# Designing a minibinder for bacterial large ribosomal subunit protein uL18

Target, uL18: MNTKNLLNKKRISRKKRTRAKISGSSERPRLSIFRSTRFLYAQLIDDTRHKTLASATTRSLNVEEKKKKKTEQAKILGVVIAKKAVELGIKKIIIDRGSYRYHGRVKALTEGVRSEGLSI

Starting binder: KKRIIRMLEINLKKIREAIRLYKSKKLTPPEKEMLEFLEDMERELEEAIRNLKKSKEPMSSKEERKSLRMVRSSDRIAKSAIKLALASQ

This is the structural model for those sequences.
């Protein structure tokens, strides 16, 4: 078997498996992360009800927070959305970063979520 | 270069459809934030397309990677937003 073809099949299979397994509920909602050049948007989704339970965006940070580096803003966002989850009684979430690398702003956001004690 | 512009234009239409769907309904606070993010994405796509069409130079590897990331990101959010908006109707 060609090594290149095997590696490609692994990548495709991993991507499909991630999408197939990611389905949020009210008890363990899906934290969906979207990134633009300027902003991050995160939402907690109950896929069984097709409802967004909470959201947060770096666009809404205050002036002092917006002066910080984008990775620091992402960490703050992770804290904000995690606190909203805790207020809703949520203890566990599923991270849905799509095909984003676990790096930079996505990594910082995830670390912010973990710092608030949510199980991933 | 023409193919990447085409992909961005397709996604811009999807973003605009998502925006239209959200503007046609009463929005919860999370949905209002989604609409604002979609409008930011719309502006980013419009600017990227204008810049690519304006330049006569071939795309650098860095420009190409950035554009493809934008294609993937805009596709993902447009699909998610449209799905959620239609489900709420």
């Amino acid at each position: 078997m060609n090594t290149k073809n095997l590696l490609n099949k692994k990548r495709i299979s991993r991507k499909k498996r991630t999408r197939a397994k990611i389905s949020g509920s009210s008890e363990r909602p899906r934290l969906s992360i979207f990134r633009s050049t300027r902003f991050l948007y995160a939402q907690l989704i109950d896929d069984t009800r097709h409802k967004t339970l909470a959201s947060a965006t770096t666009r809404s940070l205050n002036v002092e927070e917006k002066k910080k580096k984008k990775t620091e803003q992402a960490k703050i966002l992770g804290v904000v959305i995690a606190k909203k989850a805790v207020e809703l009684g949520i203890k566990k979430i599923i991270i849905d970063r799509g095909s984003y690398r676990y790096h930079g702003r996505v990594k910082a956001l995830t670390e912010g979520v973990r710092s608030e004690g949510l199980s991933i | 270069k023409k193919r990447i512009i085409r992909m961005l234009e397709i996604n811009l239409k999807k973003i605009r459809e998502a925006i239209r769907l959200y503007k046609s309904k009463k929005l919860t606070p999370p949905e209002k934030e989604m609409l604002e993010f979609l409008e930011d994405m719309e502006r980013e796509l419009e600017e990227a397309i204008r810049n690519l069409k304006k330049s006569k130079e071939p795309m650098s590897s860095k420009e190409e990677r950035k554009s493809l990331r934008m294609v993937r990101s805009s596709d993902r959010i447009a699909k998610s937003a449209i799905k959620l908006a239609l489900a709420s109707q």

Every structure and effect described here comes from computational prediction, not from measurement.

## 1. Binder positions 37 and 41

What's the binding verdict on phenylalanine 37 to methionine with methionine 41 to glutamate?

Prediction: Unfavorable, with weaker binding expected. In helix 2, Phe37 lies against the target's Phe34, Arg35, Ser36, Phe39, Leu40 and Tyr41. Methionine keeps only Phe34 and Tyr41, while Glu41 just grazes the target's Ser36. The lost packing probably matters, and the starting design remains the running best.

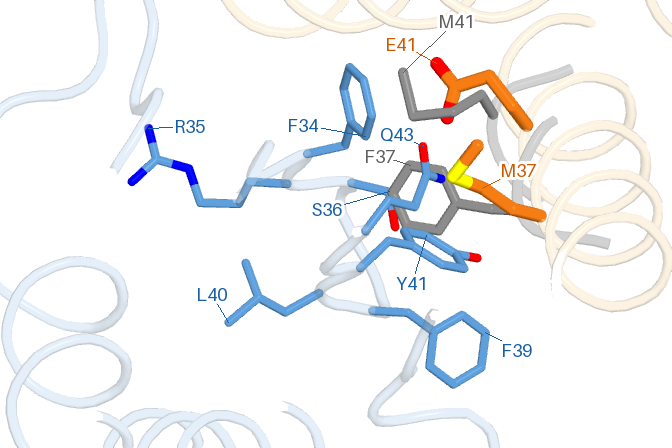
Phenylalanine 37 to methionine and methionine 41 to glutamate, with old side chains gray, new ones orange and target residues, including Phe34 and Tyr41, blue. These views use one predicted model apiece and draw its polar contacts as dashes; some don't hold up in repeat predictions, and the text doesn't count them.

## 2. Binder positions 41, 76 and 77

Do methionine 41 to serine, arginine 76 to tryptophan and isoleucine 77 to tryptophan make the binder stick better?

Prediction: No, modelled binding gets worse. Ser41 loses hold of the target's Ser36. In helix 3, Trp76 still packs but gives up arginine's hydrogen bonds to the target backbone and its salt bridge to Asp96. Trp77 meets the target's Phe34, as isoleucine did.

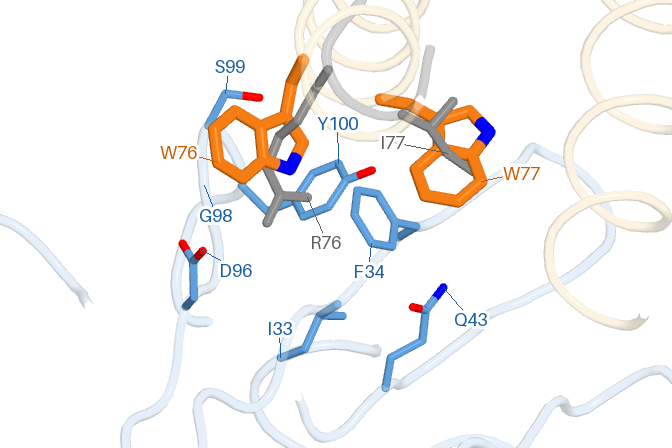
Arginine 76 and isoleucine 77 to tryptophan, near target Phe34 and Asp96.

## 3. Binder positions 73 and 77

Is serine 73 to aspartate with isoleucine 77 to threonine an upgrade or a downgrade?

Prediction: An upgrade, and both edits enter the running best. Ser73 hydrogen-bonds to the target's Tyr100 and Arg35 backbone, whereas Asp73 forms a salt bridge with Arg35. Thr77 only brushes the target's Phe34, where isoleucine packed. The charge pair is a plausible source of the gain, though neither edit is tested alone.

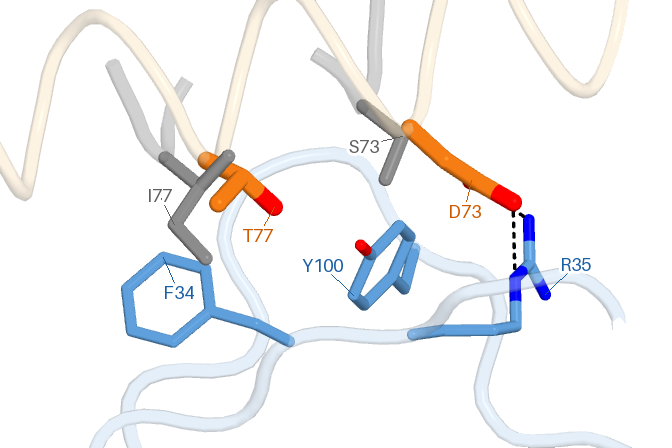
Serine 73 to aspartate and isoleucine 77 to threonine, near target Phe34, Arg35 and Tyr100.

## 4. Binder positions 77 and 80

Is threonine 77 to tryptophan with serine 80 to leucine bad news for binding?

Prediction: Yes, very bad news. Both larger side chains rest on the target's Phe34, and Leu80 also reaches its Ile45. Meanwhile, the binder's Met34 and Met41 lose packing contacts, so added bulk on helix 3 may disturb how helix 2 sits.

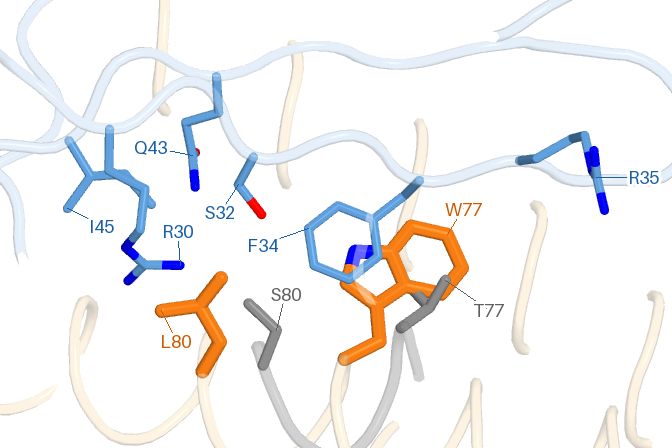
Threonine 77 to tryptophan and serine 80 to leucine, near target Phe34 and Ile45.

## 5. Binder positions 40, 44 and 73

What's the verdict on aspartate 40 to leucine, glutamate 44 to isoleucine and aspartate 73 to phenylalanine?

Prediction: Unfavorable, with far weaker binding expected. In the running best, these acids pair with the target's Arg38, Thr37 and Arg35, respectively. Hydrophobic side chains cannot supply those salt bridges and hydrogen bonds, which may explain the drop. The variant cannot be placed reliably, so its contacts are unknown.

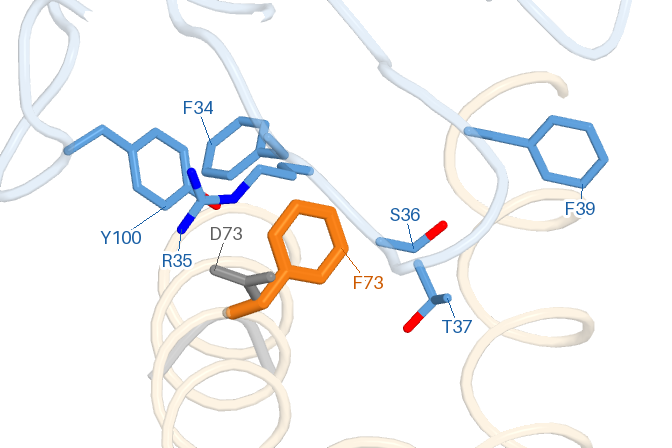
Aspartate 73 to phenylalanine, overlaid on the earlier pose near target Arg35 and Tyr100.

## 6. Binder positions 37 and 40

Does phenylalanine 37 to leucine with aspartate 40 to phenylalanine improve the binder's grip?

Prediction: No, computed binding is worse. Like methionine, Leu37 retains only the target's Phe34 and Tyr41. Phe40 lies against the target's Ser36, Arg38 and Phe39 but forfeits the salt bridge to Arg38. A ring here apparently cannot make up for those losses.

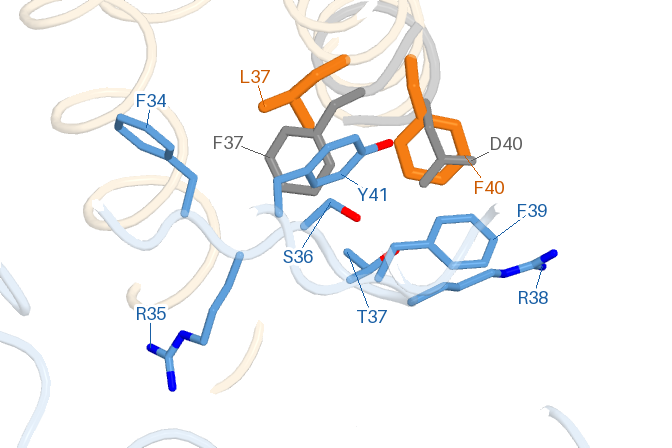
Phenylalanine 37 to leucine and aspartate 40 to phenylalanine, near target Arg38, Phe39 and Tyr41.

## 7. Binder positions 40 and 77

Is aspartate 40 to leucine with threonine 77 to valine a step up or down?

Prediction: A step down. Leu40 keeps contact with the target's Phe39 but loses the salt bridge to its Arg38. Val77 restores packing against the target's Phe34. As before, an acid seems better suited to position 40, beside this positively charged loop.

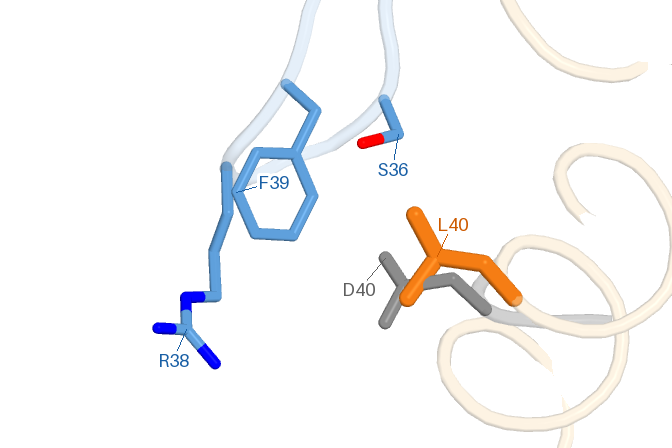
Aspartate 40 to leucine, near target Ser36, Arg38 and Phe39.

## 8. Binder positions 33 and 76

Does glutamate 33 to glutamine with arginine 76 to tryptophan spell trouble?

Prediction: No, it is neither good nor bad, and the running best stands. Gln33 preserves the hydrogen bond to the target's Ser55. Trp76 loses the salt bridge to the target's Asp96, but still bonds to the Ile33 backbone and packs against Phe34, Asp96, Gly98 and Tyr100, which may compensate.

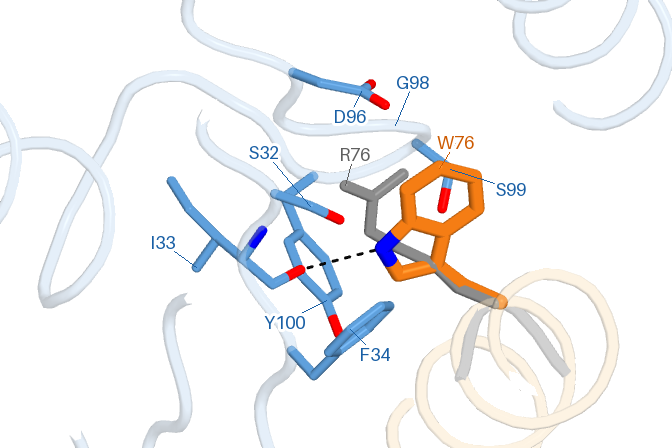
Arginine 76 to tryptophan near target Ile33 and Asp96, with the old binder overlaid on the new pose.

## 9. Binder positions 33 and 81

What's the verdict on glutamate 33 to leucine with alanine 81 to phenylalanine?

Prediction: Favorable, with stronger binding expected, and both edits carry forward. Leu33 trades the hydrogen bond to the target's Ser55 for glancing contacts. Ala81 has no lasting partner, but Phe81 reaches the target's Phe34 and Tyr41. Covering these aromatic strand residues plausibly helps, although either edit could contribute.

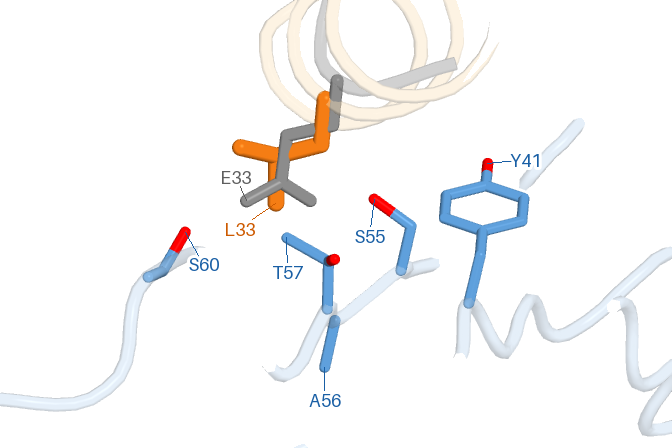
Glutamate 33 to leucine, near target Tyr41, Ser55 and Thr57.

## 10. Binder positions 44 and 70

Do glutamate 44 to histidine and methionine 70 to asparagine make the binder stick better?

Prediction: No, modelled binding weakens. Glu44 hydrogen-bonds to both the backbone and side chain of the target's Thr37, while histidine keeps only the side-chain bond. Asn70 loses methionine's faint contact with that threonine. A carboxylate probably holds this loop better.

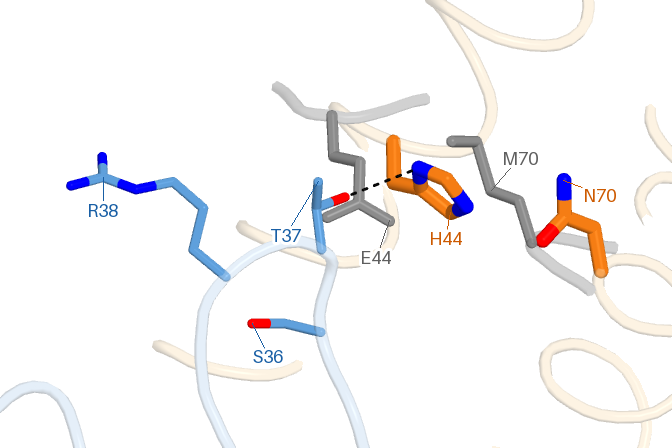
Glutamate 44 to histidine and methionine 70 to asparagine, near target Thr37.

## 11. Binder positions 28, 36 and 70

Do threonine 28 to serine, glutamate 36 to glutamine and methionine 70 to glutamine amount to an upgrade or a downgrade?

Prediction: A downgrade. Neutral Gln36 touches the target's Arg59 without glutamate's salt bridge, while Ser28, in a loop, and Gln70 only skim the target. The binder's Phe37 also loses contact with the target's Arg35 and Phe39, so the cost may be partly indirect.

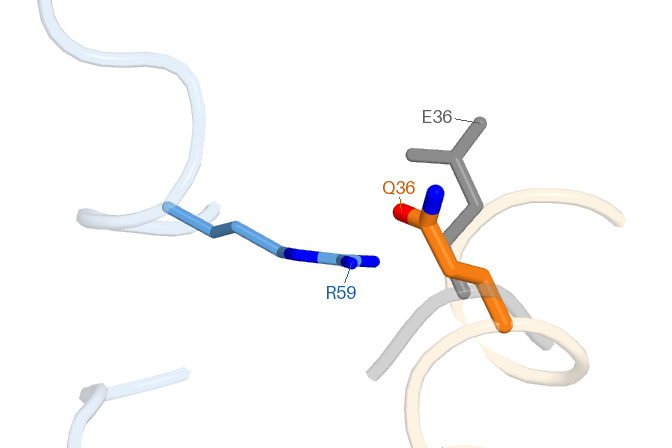
Glutamate 36 to glutamine, beside target Arg59.

## 12. Binder positions 36 and 76

Is glutamate 36 to glutamine with arginine 76 to tyrosine bad news?

Prediction: Yes, it's bad news. Gln36 replaces the salt bridge to the target's Arg59 with a hydrogen bond. Tyr76 packs but lacks arginine's bonds to the target backbone at Ile33 and Asp96. The binder's Phe37 and Asp40 also lose the target's Phe39, another possible cause.

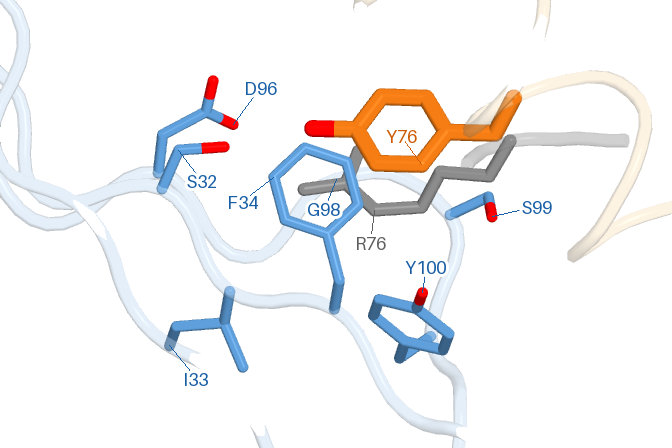
Arginine 76 to tyrosine, near target Ile33, Asp96 and Tyr100.

## 13. Binder positions 7 and 76

What's the verdict on methionine 7 to glutamine with arginine 76 to tyrosine?

Prediction: Indifferent, with no real change, and neither edit is kept. Position 7, in helix 1, has no stable target contact either way. Tyr76 again loses the backbone bonds while resting against the target's Phe34, Gly98 and Tyr100. This suggests that tyrosine alone does not explain the previous loss.

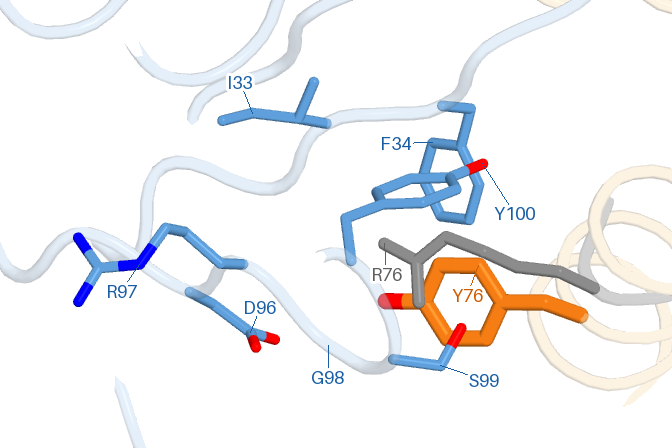
Arginine 76 to tyrosine, near target Phe34, Gly98 and Tyr100.

## 14. Binder positions 40 and 44

Does aspartate 40 to tryptophan with glutamate 44 to serine tighten binding?

Prediction: No, binding is expected to worsen. Trp40 keeps the target's Phe39 and adds packing against its Arg38, but Ser44 loses glutamate's hydrogen bonds to the target's Thr37. Serine is probably too short to hold that loop.

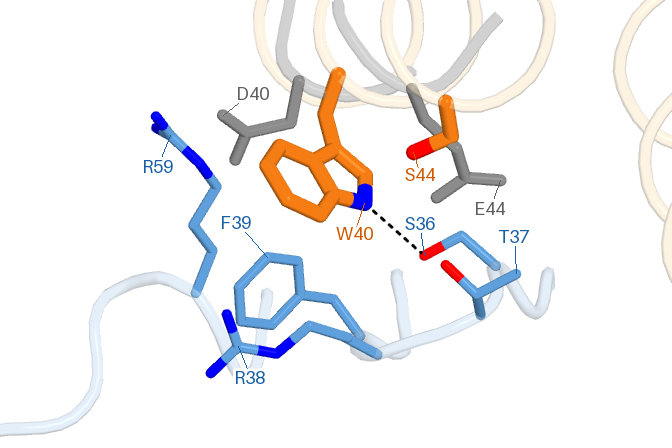
Aspartate 40 to tryptophan and glutamate 44 to serine, near target Thr37, Arg38 and Phe39.

## 15. Binder positions 34, 37 and 87

Is the variant with methionine 34 to glutamine, phenylalanine 37 to leucine and alanine 87 to histidine an upgrade or a downgrade?

Prediction: A downgrade. Gln34 leaves the target's Tyr41 for Gln43 and Thr52, and Leu37 loses the target's Arg35, Ser36 and Phe39. His87 meets the target's His50, as alanine did. The binder also shifts, perhaps because its central ring is missing.

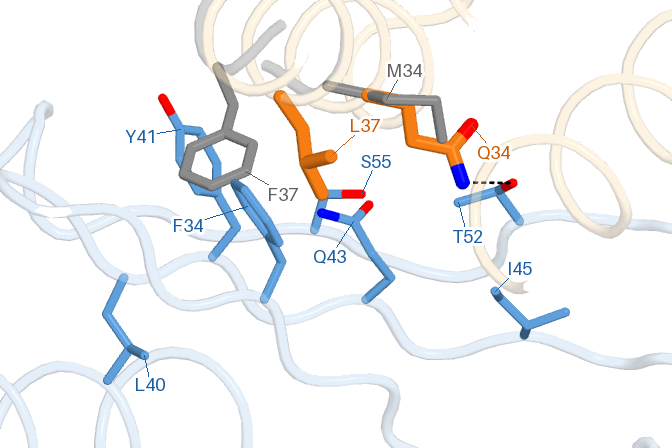
Methionine 34 to glutamine and phenylalanine 37 to leucine, near target Tyr41, Gln43 and Thr52.

## 16. Binder positions 34, 36 and 79

Are methionine 34 to glycine, glutamate 36 to glutamine and lysine 79 to arginine bad news?

Prediction: No, they're good news, and all three join the running best. Gly34 replaces packing against the target's Tyr41 with a backbone hydrogen bond to it. Gln36 touches the target's Arg59 without a salt bridge, and position 79 has no lasting contact either way. Since Gln36 also appears in losing variants, glycine's new bond is a likelier explanation, though unproven.

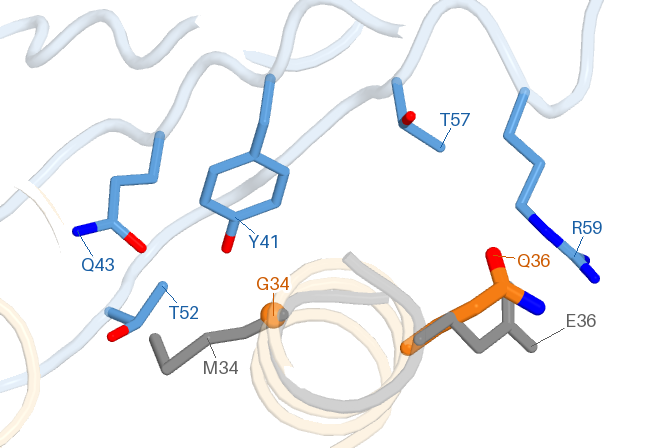
Methionine 34 to glycine and glutamate 36 to glutamine, near target Tyr41 and Arg59.

## 17. Binder positions 76 and 81

What's the verdict on arginine 76 to tyrosine with phenylalanine 81 to methionine?

Prediction: Indifferent, so the running best stays. Tyr76 again gives up backbone bonds and adds contact with the target's Gly98. Met81 covers the target's Phe34 and Tyr41 as phenylalanine does, suggesting that hydrophobic reach matters more here than a ring.

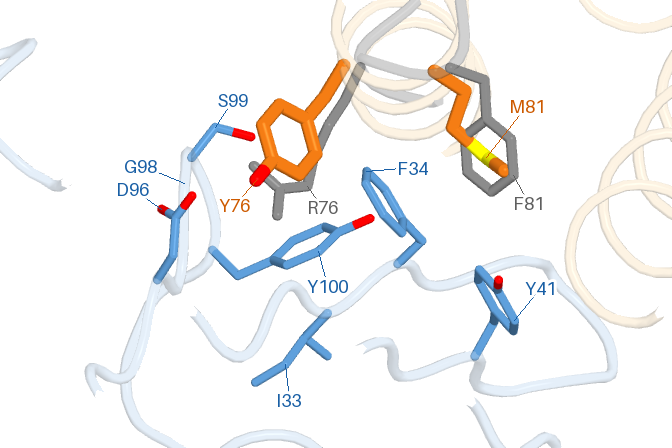
Arginine 76 to tyrosine and phenylalanine 81 to methionine, near target Phe34, Tyr41 and Tyr100.

## 18. Binder positions 37, 66 and 84

Do phenylalanine 37 to asparagine, lysine 66 to arginine and leucine 84 to valine make the binder stick better?

Prediction: No, computed binding is far worse. Small, polar Asn37 keeps only the target's Tyr41. Val84 retains the target's His50 but loses Ile45, Arg66 loses a faint contact with the target's Thr37, and the binder shifts. Removing the ring is the likeliest cause, consistent with the other edits at position 37.

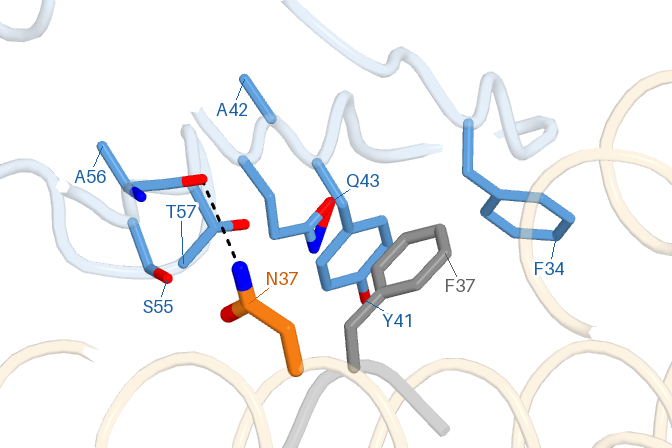
Phenylalanine 37 to asparagine, near target Phe34 and Tyr41.

## What this target wants from a binder

The overall best is variant 16, which also carries the edits of variants 3 and 9. It is predicted to bind far better than the start, with a confidently modelled interface.

Final binder: KKRIIRMLEINLKKIREAIRLYKSKKLTPPEKLGLQFLEDMERELEEAIRNLKKSKEPMSSKEERKSLRMVRDSDRTARSFIKLALASQ

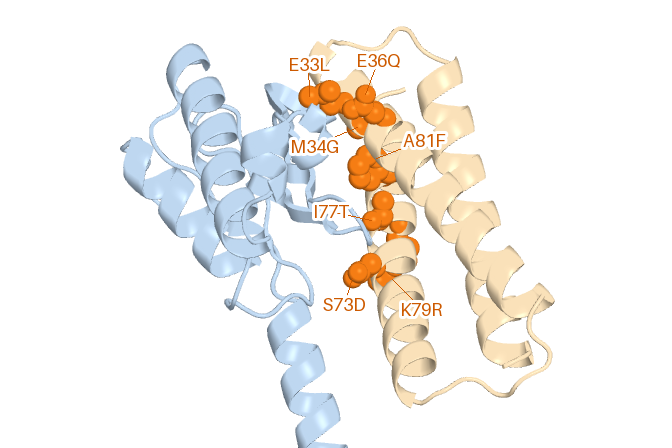
The final complex, with the target pale blue, the binder pale orange and side chains that differ from the start as orange spheres.

Because the edits come in groups, lessons about single positions are inferences. The predictions favor a hydrophobic center over the target's Phe34 and Tyr41, with phenylalanine at binder position 37 and phenylalanine or methionine at 81. Nearby, the best design has Leu33 and Gly34, and its Leu84 covers the target's Ile45 and His50.

Around that center, they favor binder acids: Asp40 near the target's Arg38 and Arg59, Glu44 at its Thr37 loop, and Asp73 against its Arg35. Binder position 76 is more permissive, with tyrosine or tryptophan matching arginine in some combinations.

The predictions disfavor variants that replace the binder's Phe37, exchange those acids for hydrophobic residues, make position 41 polar, or add bulk at positions 77 and 80.